# Substitutions in a minibinder against an archaeal HEPN domain-containing protein

The target, an archaeal HEPN domain-containing protein: MAEQSQKNIEMAESFLKRAGHKLDEAKEHLKSSHYPESISASQECIELSIKAIFMLLQKEYPKKHEFKEEAFEAVLKKIPEKLKYLDFHKLYLYSKFWLSFYIVAKYGLEKIGVGPEKLFEKEEAELALKHADKCYYGASQLRNYMKHPW

The starting 94-residue minibinder: SEEEVEAIRKFIRAARAFIQALDKLDEGEEDEPDEEALERVVEDLAEAVEELRENGLEEIARRKLRSLKEGAKIYKKRDKRVYRILERVVELDR

A model of the two together, with the target as the first chain:
């Protein structure tokens, strides 16, 4: 295993450890009916999971929140055949969907003086958590395969 | 205002309903897709976008639709049917 590839795996492990913590936070917030907080934690889990996927399949990771379609196309070309059933292109779509709600879930809409707790409901929090779980699972399976191919 | 808040809540619910409908279609468990249900969620989202515009809040819709546009591009080469649905949603702000 190349030295750079080992460093990328170690960074991906760090991202996934944090993503797992955010997934746990999202579950706890949902259980407590803290829907904006659950959505925010879910989105952070998604972002960290996508970064881990970049680290595992590219020599460097994007340093911005935004991931361009062209960059992720390169990632998709490198997905091992045995993992294509995980539909990584859907994980990218989820990341874009929830990214646009990150600020609103965290701060609400200051322009009209409304907090996020008046904007988001249980169903949005449940869906964000479902998508975060899928992103975390996909990234975790990729990490496992890169360490011990099957 | 109450009207502004309700417009945003309607948009958020419509956006959630749309991505949920896409999840069901994309998961392959829909041997019998409910095309009327999918049309309804797209129409609901279109109505919600217009309501945001009427309330001076169209920037929220634009940000969401721009993010979806980036996500939708990845489908262009993978599933043209899903891409056309996403493209309809992306063009709502026009």
């Amino acid at each position: 295993m190349a030295e750079q590839s080992q460093k990328n795996i170690e960074m991906a492990e760090s991202f996934l450890k944090r993503a797992g913590h955010k997934l746990d936070e999202a579950k706890e917030h949902l259980k407590s009916s803290h829907y904006p907080e659950s959505i925010s934690a879910s989105q952070e889990c998604i972002e960290l999971s996508i970064k881990a996927i970049f680290m595992l399949l590219q020599k460097e990771y994007p340093k911005k929140h935004e991931f361009k379609e062209e960059a992720f196309e390169a990632v998709l070309k490198k997905i091992p055949e045995k993992l294509k059933y995980l539909d990584f292109h859907k994980l990218y779509l989820y990341s874009k969907f929830w990214l646009s709600f990150y600020i609103v879930a965290k701060y609400g809409l200051e322009k009209i003086g409304v907090g996020p707790e008046k904007l988001f409901e249980k169903e949005e929090a449940e869906l964000a958590l479902k998508h975060a779980d899928k992103c975390y699972y996909g990234a975790s399976q990729l990490r496992n395969y890169m360490k011990h191919p099957w | 205002s109450e009207e502004e808040v309700e417009a945003i809540r309607k948009f958020i619910r419509a956006a959630r309903a749309f991505i949920q409908a896409l999840d069901k279609l994309d998961e392959g468990e829909e041997d019998e897709p409910d095309e009327e249900a999918l049309e309804r969620v797209v129409e609901d989202l279109a109505e919600a976008v217009e309501e945001l515009r009427e309330n001076g809040l169209e920037e929220i819709a634009r940000r969401k639709l721009r993010s979806l546009k980036e996500g939708a591009k990845i489908y262009k080469k993978r599933d043209k049917r899903v891409y056309r649905i996403l493209e309809r949603v992306v063009e709502l702000d026009r």

The site was largely helical. Target Leu93, Tyr94, Phe97 and Phe101 formed a hydrophobic patch, accompanied by charged residues such as Glu73, Glu124 and Lys130. The binder met this surface with helices 1 and 3.

Every structure and outcome here was computed, and binding was never measured. Each mutant was built on and compared with the incumbent, the best design so far. Substitutions always refer to the binder.

## Arg16His, Ile19Leu, Leu22Met and Asp23Ser

The predicted interaction suffered greatly with Arg16His, Ile19Leu, Leu22Met and Asp23Ser, all in helix 1. His16 gave up a salt bridge to target Glu124, and Ser23 lacked aspartate's hydrogen bonds to target Tyr94 and His131. Leu19 kept isoleucine's partners, while Met22 settled against target Leu93. The lost polar contacts may have mattered, but no substitution was isolated. The starting design remained the incumbent.

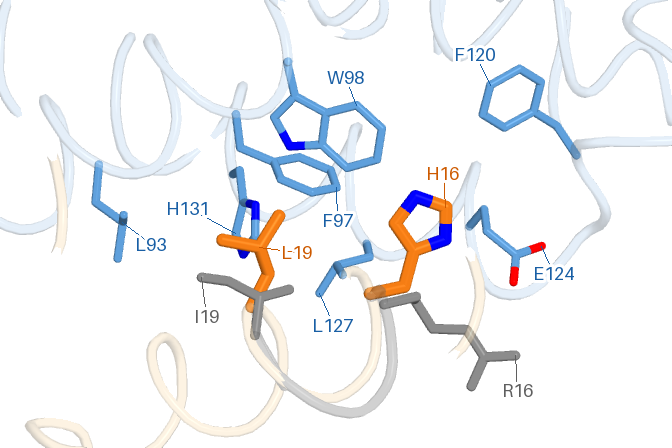
Arg16His and Ile19Leu, with old side chains gray, new ones orange, and target residues including Phe97, Glu124 and Leu127 blue. Dashes in these pictures mark polar contacts in a single prediction; the text counts only contacts that most of the models share.

## Arg16His, Leu22Ile, Asp26Gly and Glu27Arg

Relative to the incumbent, Arg16His, Leu22Ile, Asp26Gly and Glu27Arg left the modelled interaction about the same and were not kept. His16 again lost the bridge to target Glu124, so that loss alone probably did not explain the previous result. Ile22 still grazed target Leu93, Gly26 let go of target Lys90, and Arg27 replaced bridges to target Lys130 and Lys134 with a like-charge approach. These helix 1 salt bridges appeared dispensable.

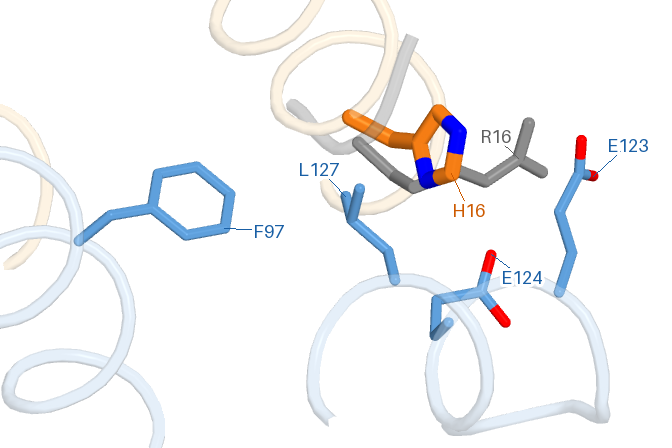
Arg16His beside target Phe97, Glu123, Glu124 and Leu127.

## Ala72Met

For Ala72Met, predicted binding moved in neither direction. This helix 3 position only brushed target Leu93 with either side chain, so the extra length apparently found little to grip. Alanine stayed.

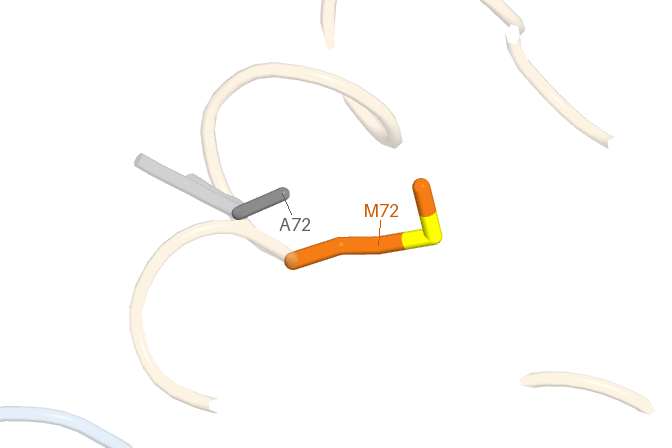
Ala72Met, with no target residue near enough to draw.

## Ala15Met

Consider Ala15Met, which improved predicted binding. In helix 1, alanine had touched target Phe97, whereas methionine reached Phe101 as well. Its flexible, sulfur-containing chain suits aromatic rings and plausibly filled space that a methyl group could not. The gain came even though binder Ile12 lost contact with target Phe101. This mutant became the incumbent.

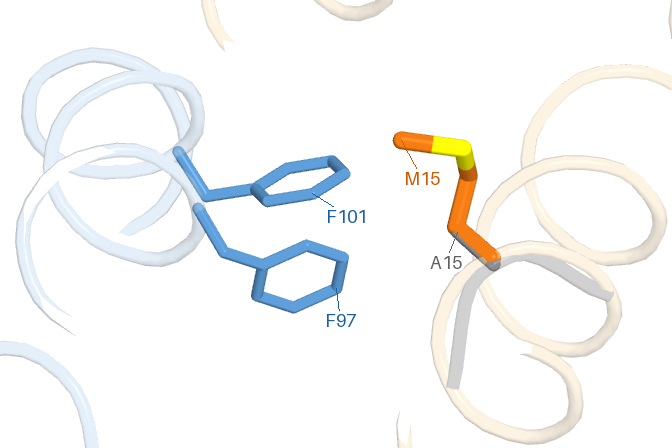
Ala15Met beside target Phe97 and Phe101.

## Tyr75Phe

The Tyr75Phe mutant's computed binding was on par with the incumbent's. The helix 3 ring still lay against target His89 and Leu93 and also met Lys90, suggesting that the hydroxyl contributed little. Tyrosine was retained.

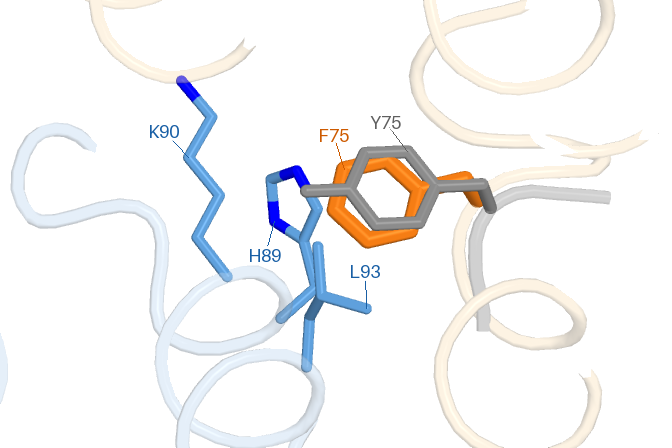
Tyr75Phe beside target His89, Lys90 and Leu93.

## Ile8Glu, Arg9Met, Arg16Glu and Ile74Thr

The predicted interaction suffered severely with Ile8Glu, Arg9Met, Arg16Glu and Ile74Thr, which were discarded. The mutant could not be placed reliably, leaving only the old contacts as clues. The arginines had paired with target Glu121 and Glu124, Ile8 had covered target Leu109 and Leu119, and Ile74 had nestled among target Phe72, Leu76 and Tyr92. Removing complementary charges while making hydrophobic contacts polar probably undermined both helices.

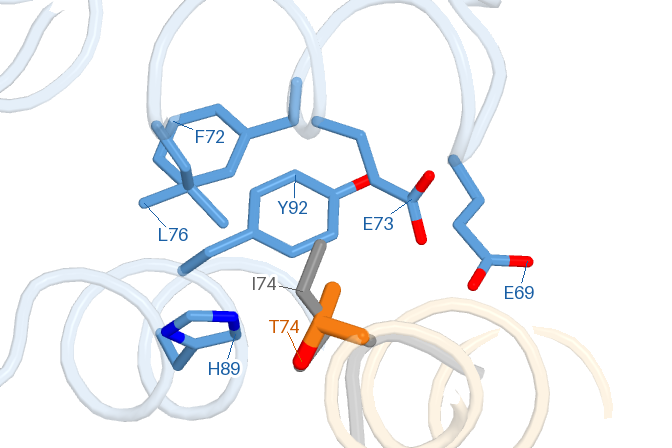
Ile74Thr with target residues including Phe72, Leu76, His89 and Tyr92.

## Ile12Leu, Asp23Gln, Glu27Tyr and Leu57Tyr

Relative to the incumbent, Ile12Leu, Asp23Gln, Glu27Tyr and Leu57Tyr made the modelled interaction much weaker. Leu12 exchanged target Glu124 for Phe101, and Gln23 held target His131 but lost Tyr94. Tyr27 traded a salt bridge with target Lys130 for a hydrogen bond to Lys134, while Tyr57 leaned on target Ile112. As in the first mutant, disturbing binder Asp23 was a possible cause. None was kept.

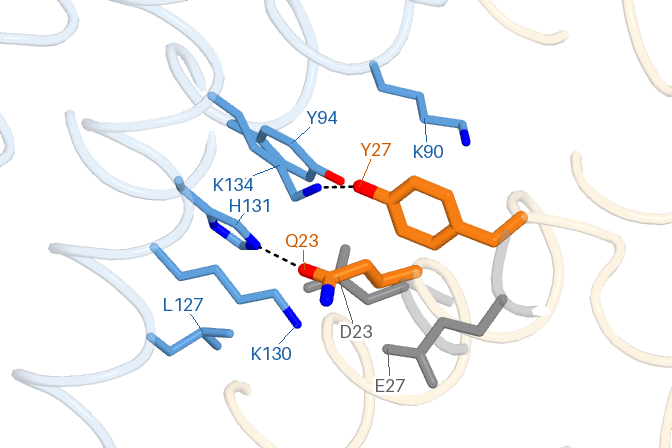
Asp23Gln and Glu27Tyr near target Tyr94, Lys130, His131 and Lys134.

## Leu68Ile

For Leu68Ile, the direction of predicted binding was downward, and leucine stayed. Leucine had only skimmed target Leu93 and Phe97, and isoleucine actually sat closer against Phe97. However, binder Ser67 lost its hydrogen bond to the backbone of target Lys96, and binder Asp23 its packing against target Tyr94. Branching nearer the backbone may have shifted how helix 3 sat.

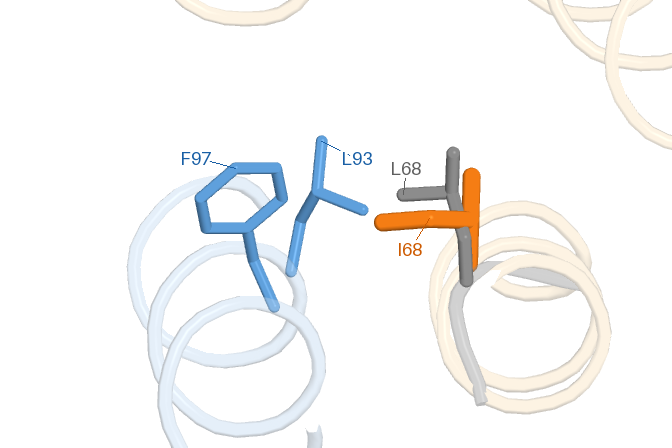
Leu68Ile beside target Leu93 and Phe97.

## Arg16Met, Gln20Ser, Gly56Asp and Gly71Leu

Consider Arg16Met, Gln20Ser, Gly56Asp and Gly71Leu, which together worsened predicted binding and were dropped. Met16 exchanged its salt bridge for contact with target Phe97, Trp98 and Phe101, while Ser20 withdrew from target Leu127. Asp56, in a loop, made a backbone hydrogen bond with target Lys111, and Leu71 pressed against target Tyr92, Leu93 and Lys96. With so much added contact, the decline had no obvious explanation.

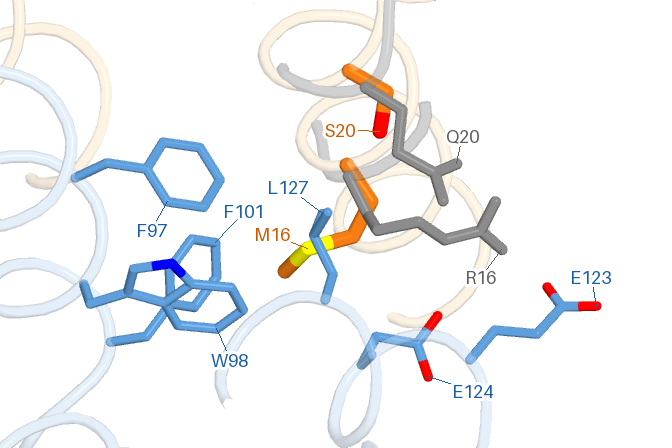
Arg16Met and Gln20Ser near target Phe97, Trp98, Glu124 and Leu127.

## Ile60Val

The Ile60Val mutant roughly matched the incumbent in computed binding and was not adopted. Shortening this helix 3 side chain nearly removed its contact with target Leu109, which therefore seemed a minor contribution.

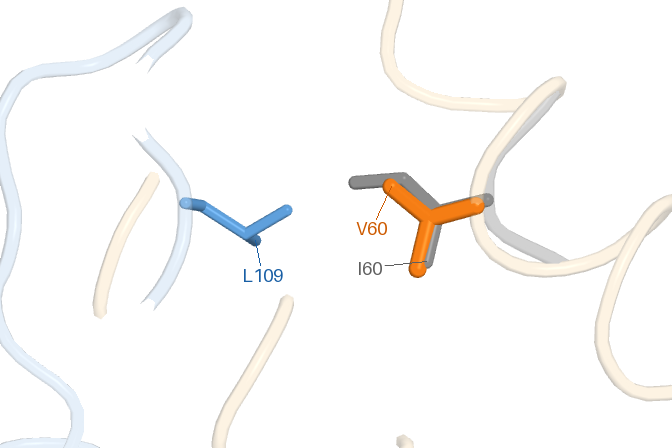
Ile60Val beside target Leu109.

## Ile8Lys, Ile60Thr, Gly71Asp and Arg78Lys

The predicted interaction suffered with Ile8Lys, Ile60Thr, Gly71Asp and Arg78Lys, so the incumbent stood. Lys8 brought a charge to hydrophobic target Leu109 and Leu119, and Thr60 lost contact. Lys78 gave up arginine's bridge to target Glu73 and its packing against Leu76 and His89. A new salt bridge from Asp71 to target Lys90 apparently could not compensate.

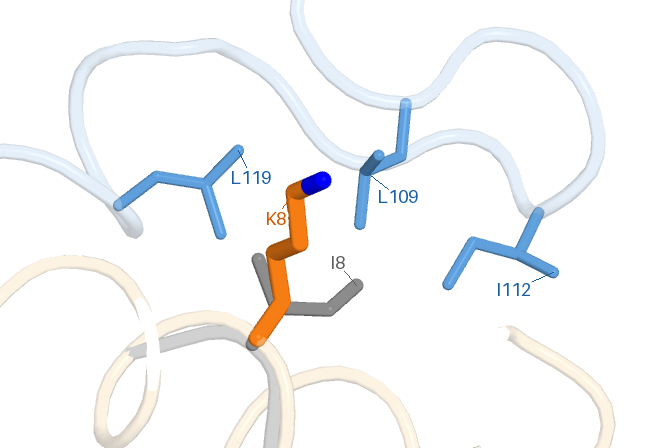
Ile8Lys among target Leu109, Ile112 and Leu119.

## Tyr75His

Relative to the incumbent, Tyr75His made the modelled interaction neither stronger nor weaker. Like tyrosine and phenylalanine, histidine rested against target His89 and Leu93, suggesting that various flat rings could serve here. Tyrosine again stayed.

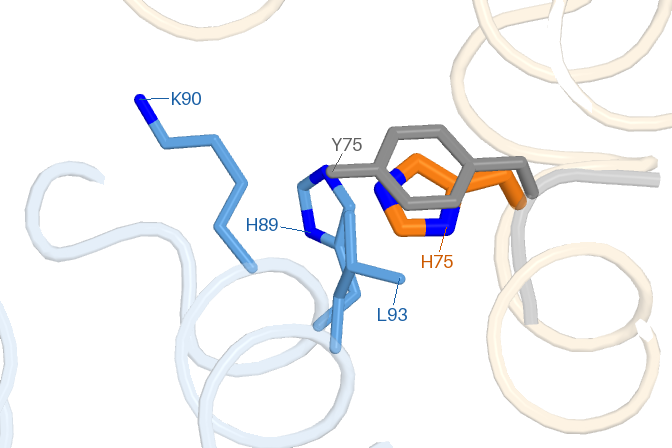
Tyr75His beside target His89, Lys90 and Leu93.

## Glu27Asp, Leu68Val, Lys73Glu and Arg78His

With Glu27Asp, Leu68Val, Lys73Glu and Arg78His, predicted binding went down, and the set was rejected. The shorter Asp27 no longer reached target Lys130, and binder Glu73 put negative charge beside target Glu69. His78 kept its packing but lost the bridge to target Glu73. Val68 made only glancing contact, yet binder Ser67 lost its hydrogen bond, as with Ile68, again hinting that beta-branching fitted poorly.

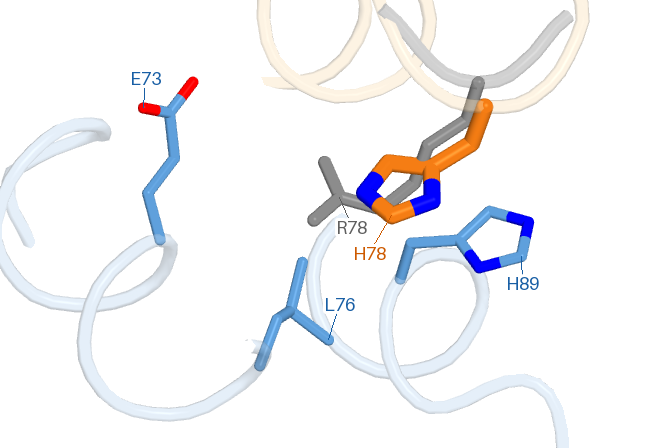
Arg78His beside target Glu73, Leu76 and His89.

## Ile19Met, Glu43Ala, Lys64Arg and Arg78His

Consider Ile19Met, Glu43Ala, Lys64Arg and Arg78His, which improved predicted binding and together entered the incumbent. Met19 kept target Phe97, left Leu127 and reached Leu93, Tyr94 and His131. Arg64 preserved lysine's contacts with target Ser100 and Phe101, His78 replaced the bridge to target Glu73 with a hydrogen bond, and position 43 in helix 2 made no lasting contact. Methionine's fit to the hydrophobic patch was a plausible explanation, but credit belonged to the whole set.

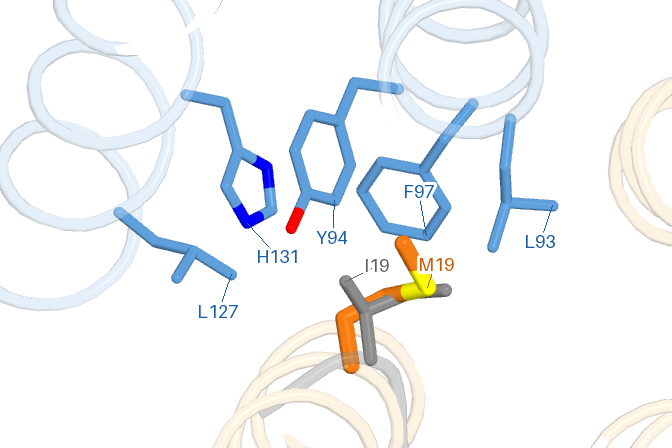
Ile19Met among target Leu93, Tyr94, Phe97, Leu127 and His131.

## Ile12Pro, Ser67Val, Ala72Met and Ile74Val

The mutant carrying Ile12Pro, Ser67Val, Ala72Met and Ile74Val had weaker computed binding than the new incumbent and was set aside. Pro12 lost target Leu119 and Glu124, and proline tends to distort helices. Val67 lacked the hydroxyl to bond with the backbone of target Lys96, while the smaller Val74 lost target Glu69, Phe72 and Glu73. Met72, previously neutral alone, seemed the least likely cause.

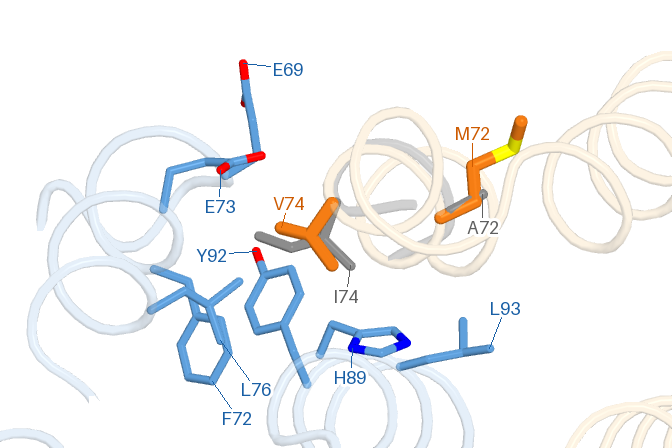
Ile74Val and Ala72Met with target residues including Phe72, Leu76, Tyr92 and Leu93.

## Met15Tyr, Asp23Trp, Ile60Val and Arg64Leu

The predicted interaction suffered with Met15Tyr, Asp23Trp, Ile60Val and Arg64Leu, and none was carried forward. Tyr15 and Leu64 kept their predecessors' partners, and Val60 touched target Leu109. The clearest change was at Trp23, which lost the hydrogen bonds to target Tyr94 and His131 and the bridge to Lys130. A bulky ring probably suited this polar cluster less than a small carboxylate did.

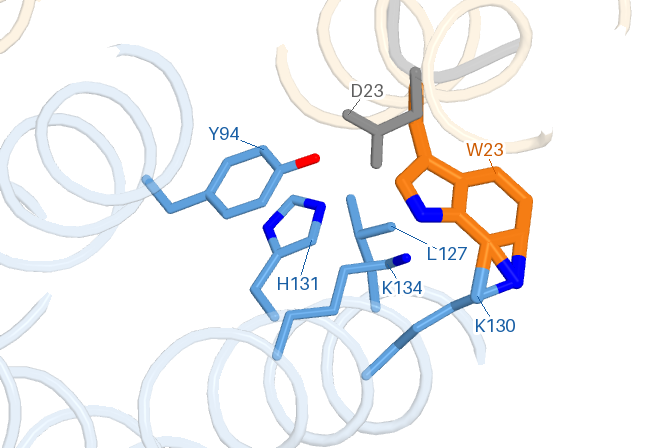
Asp23Trp near target Tyr94, Lys130 and His131.

## Met19Arg, Gly71Arg, Ile74Val and Tyr75Ala

Relative to the incumbent, Met19Arg, Gly71Arg, Ile74Val and Tyr75Ala made the modelled interaction far weaker and were discarded. Arg19 put a charge beside target Phe97 and lost Leu93 and Tyr94, while binder Asp23 lost its bonds to target Tyr94 and Lys130. Arg71 met target Leu93, but Val74 retained only target His89 and Ala75 lost contact altogether. Poorer packing along both helices was the likely cost.

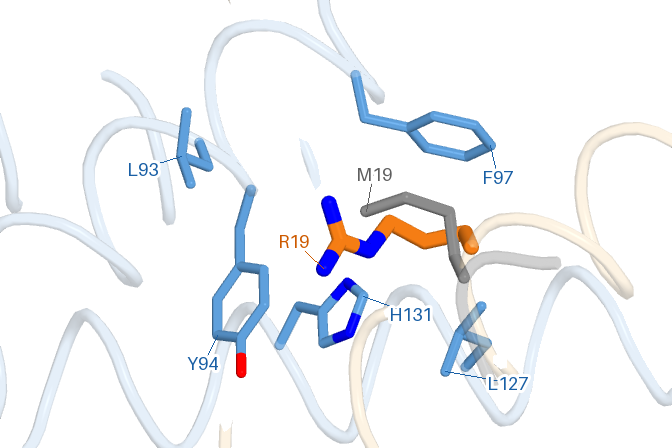
Met19Arg among target Leu93, Tyr94, Phe97, Leu127 and His131.

## The final design and what the target wants

The best design combined Ala15Met with Ile19Met, Glu43Ala, Lys64Arg and Arg78His. Its predicted binding was far better than the starting design's, and its interface was modelled with confidence.

Its sequence: SEEEVEAIRKFIRAMRAFMQALDKLDEGEEDEPDEEALERVVADLAEAVEELRENGLEEIARRRLRSLKEGAKIYKKHDKRVYRILERVVELDR

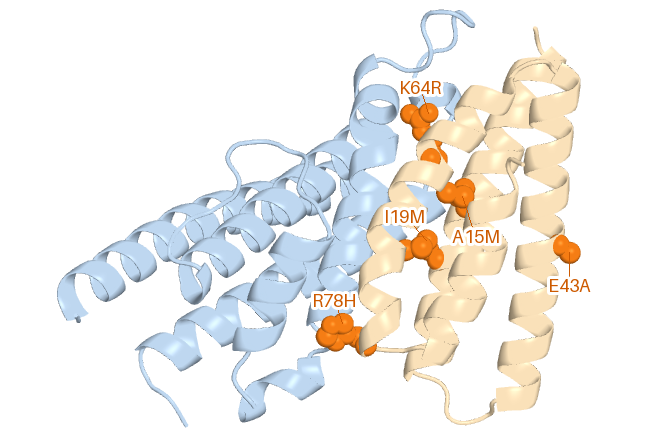
The final complex, with the target pale blue, the binder pale orange and side chains that differ from the start as orange spheres.

The predictions favored flexible hydrophobic side chains over target Leu93, Tyr94, Phe97 and Phe101: methionine at binder position 15, which helped alone, and probably at 19. Around these, they favored isoleucine at binder positions 8, 12 and 74, aspartate at 23 facing target Tyr94, Lys130 and His131, and glycine at 71. Every mutant replacing one of those residues fared worse, although always with other substitutions present.

On the binder's helix 3, the predictions preferred leucine at 68, accepted any of the rings tried at 75, and accommodated Arg64 and His78, while positions 60 and 72 were forgiving. They argued against beta-branching at 68 and, less directly, against charges at 8 or 19, proline at 12, and shrinking 74 or removing the ring at 75.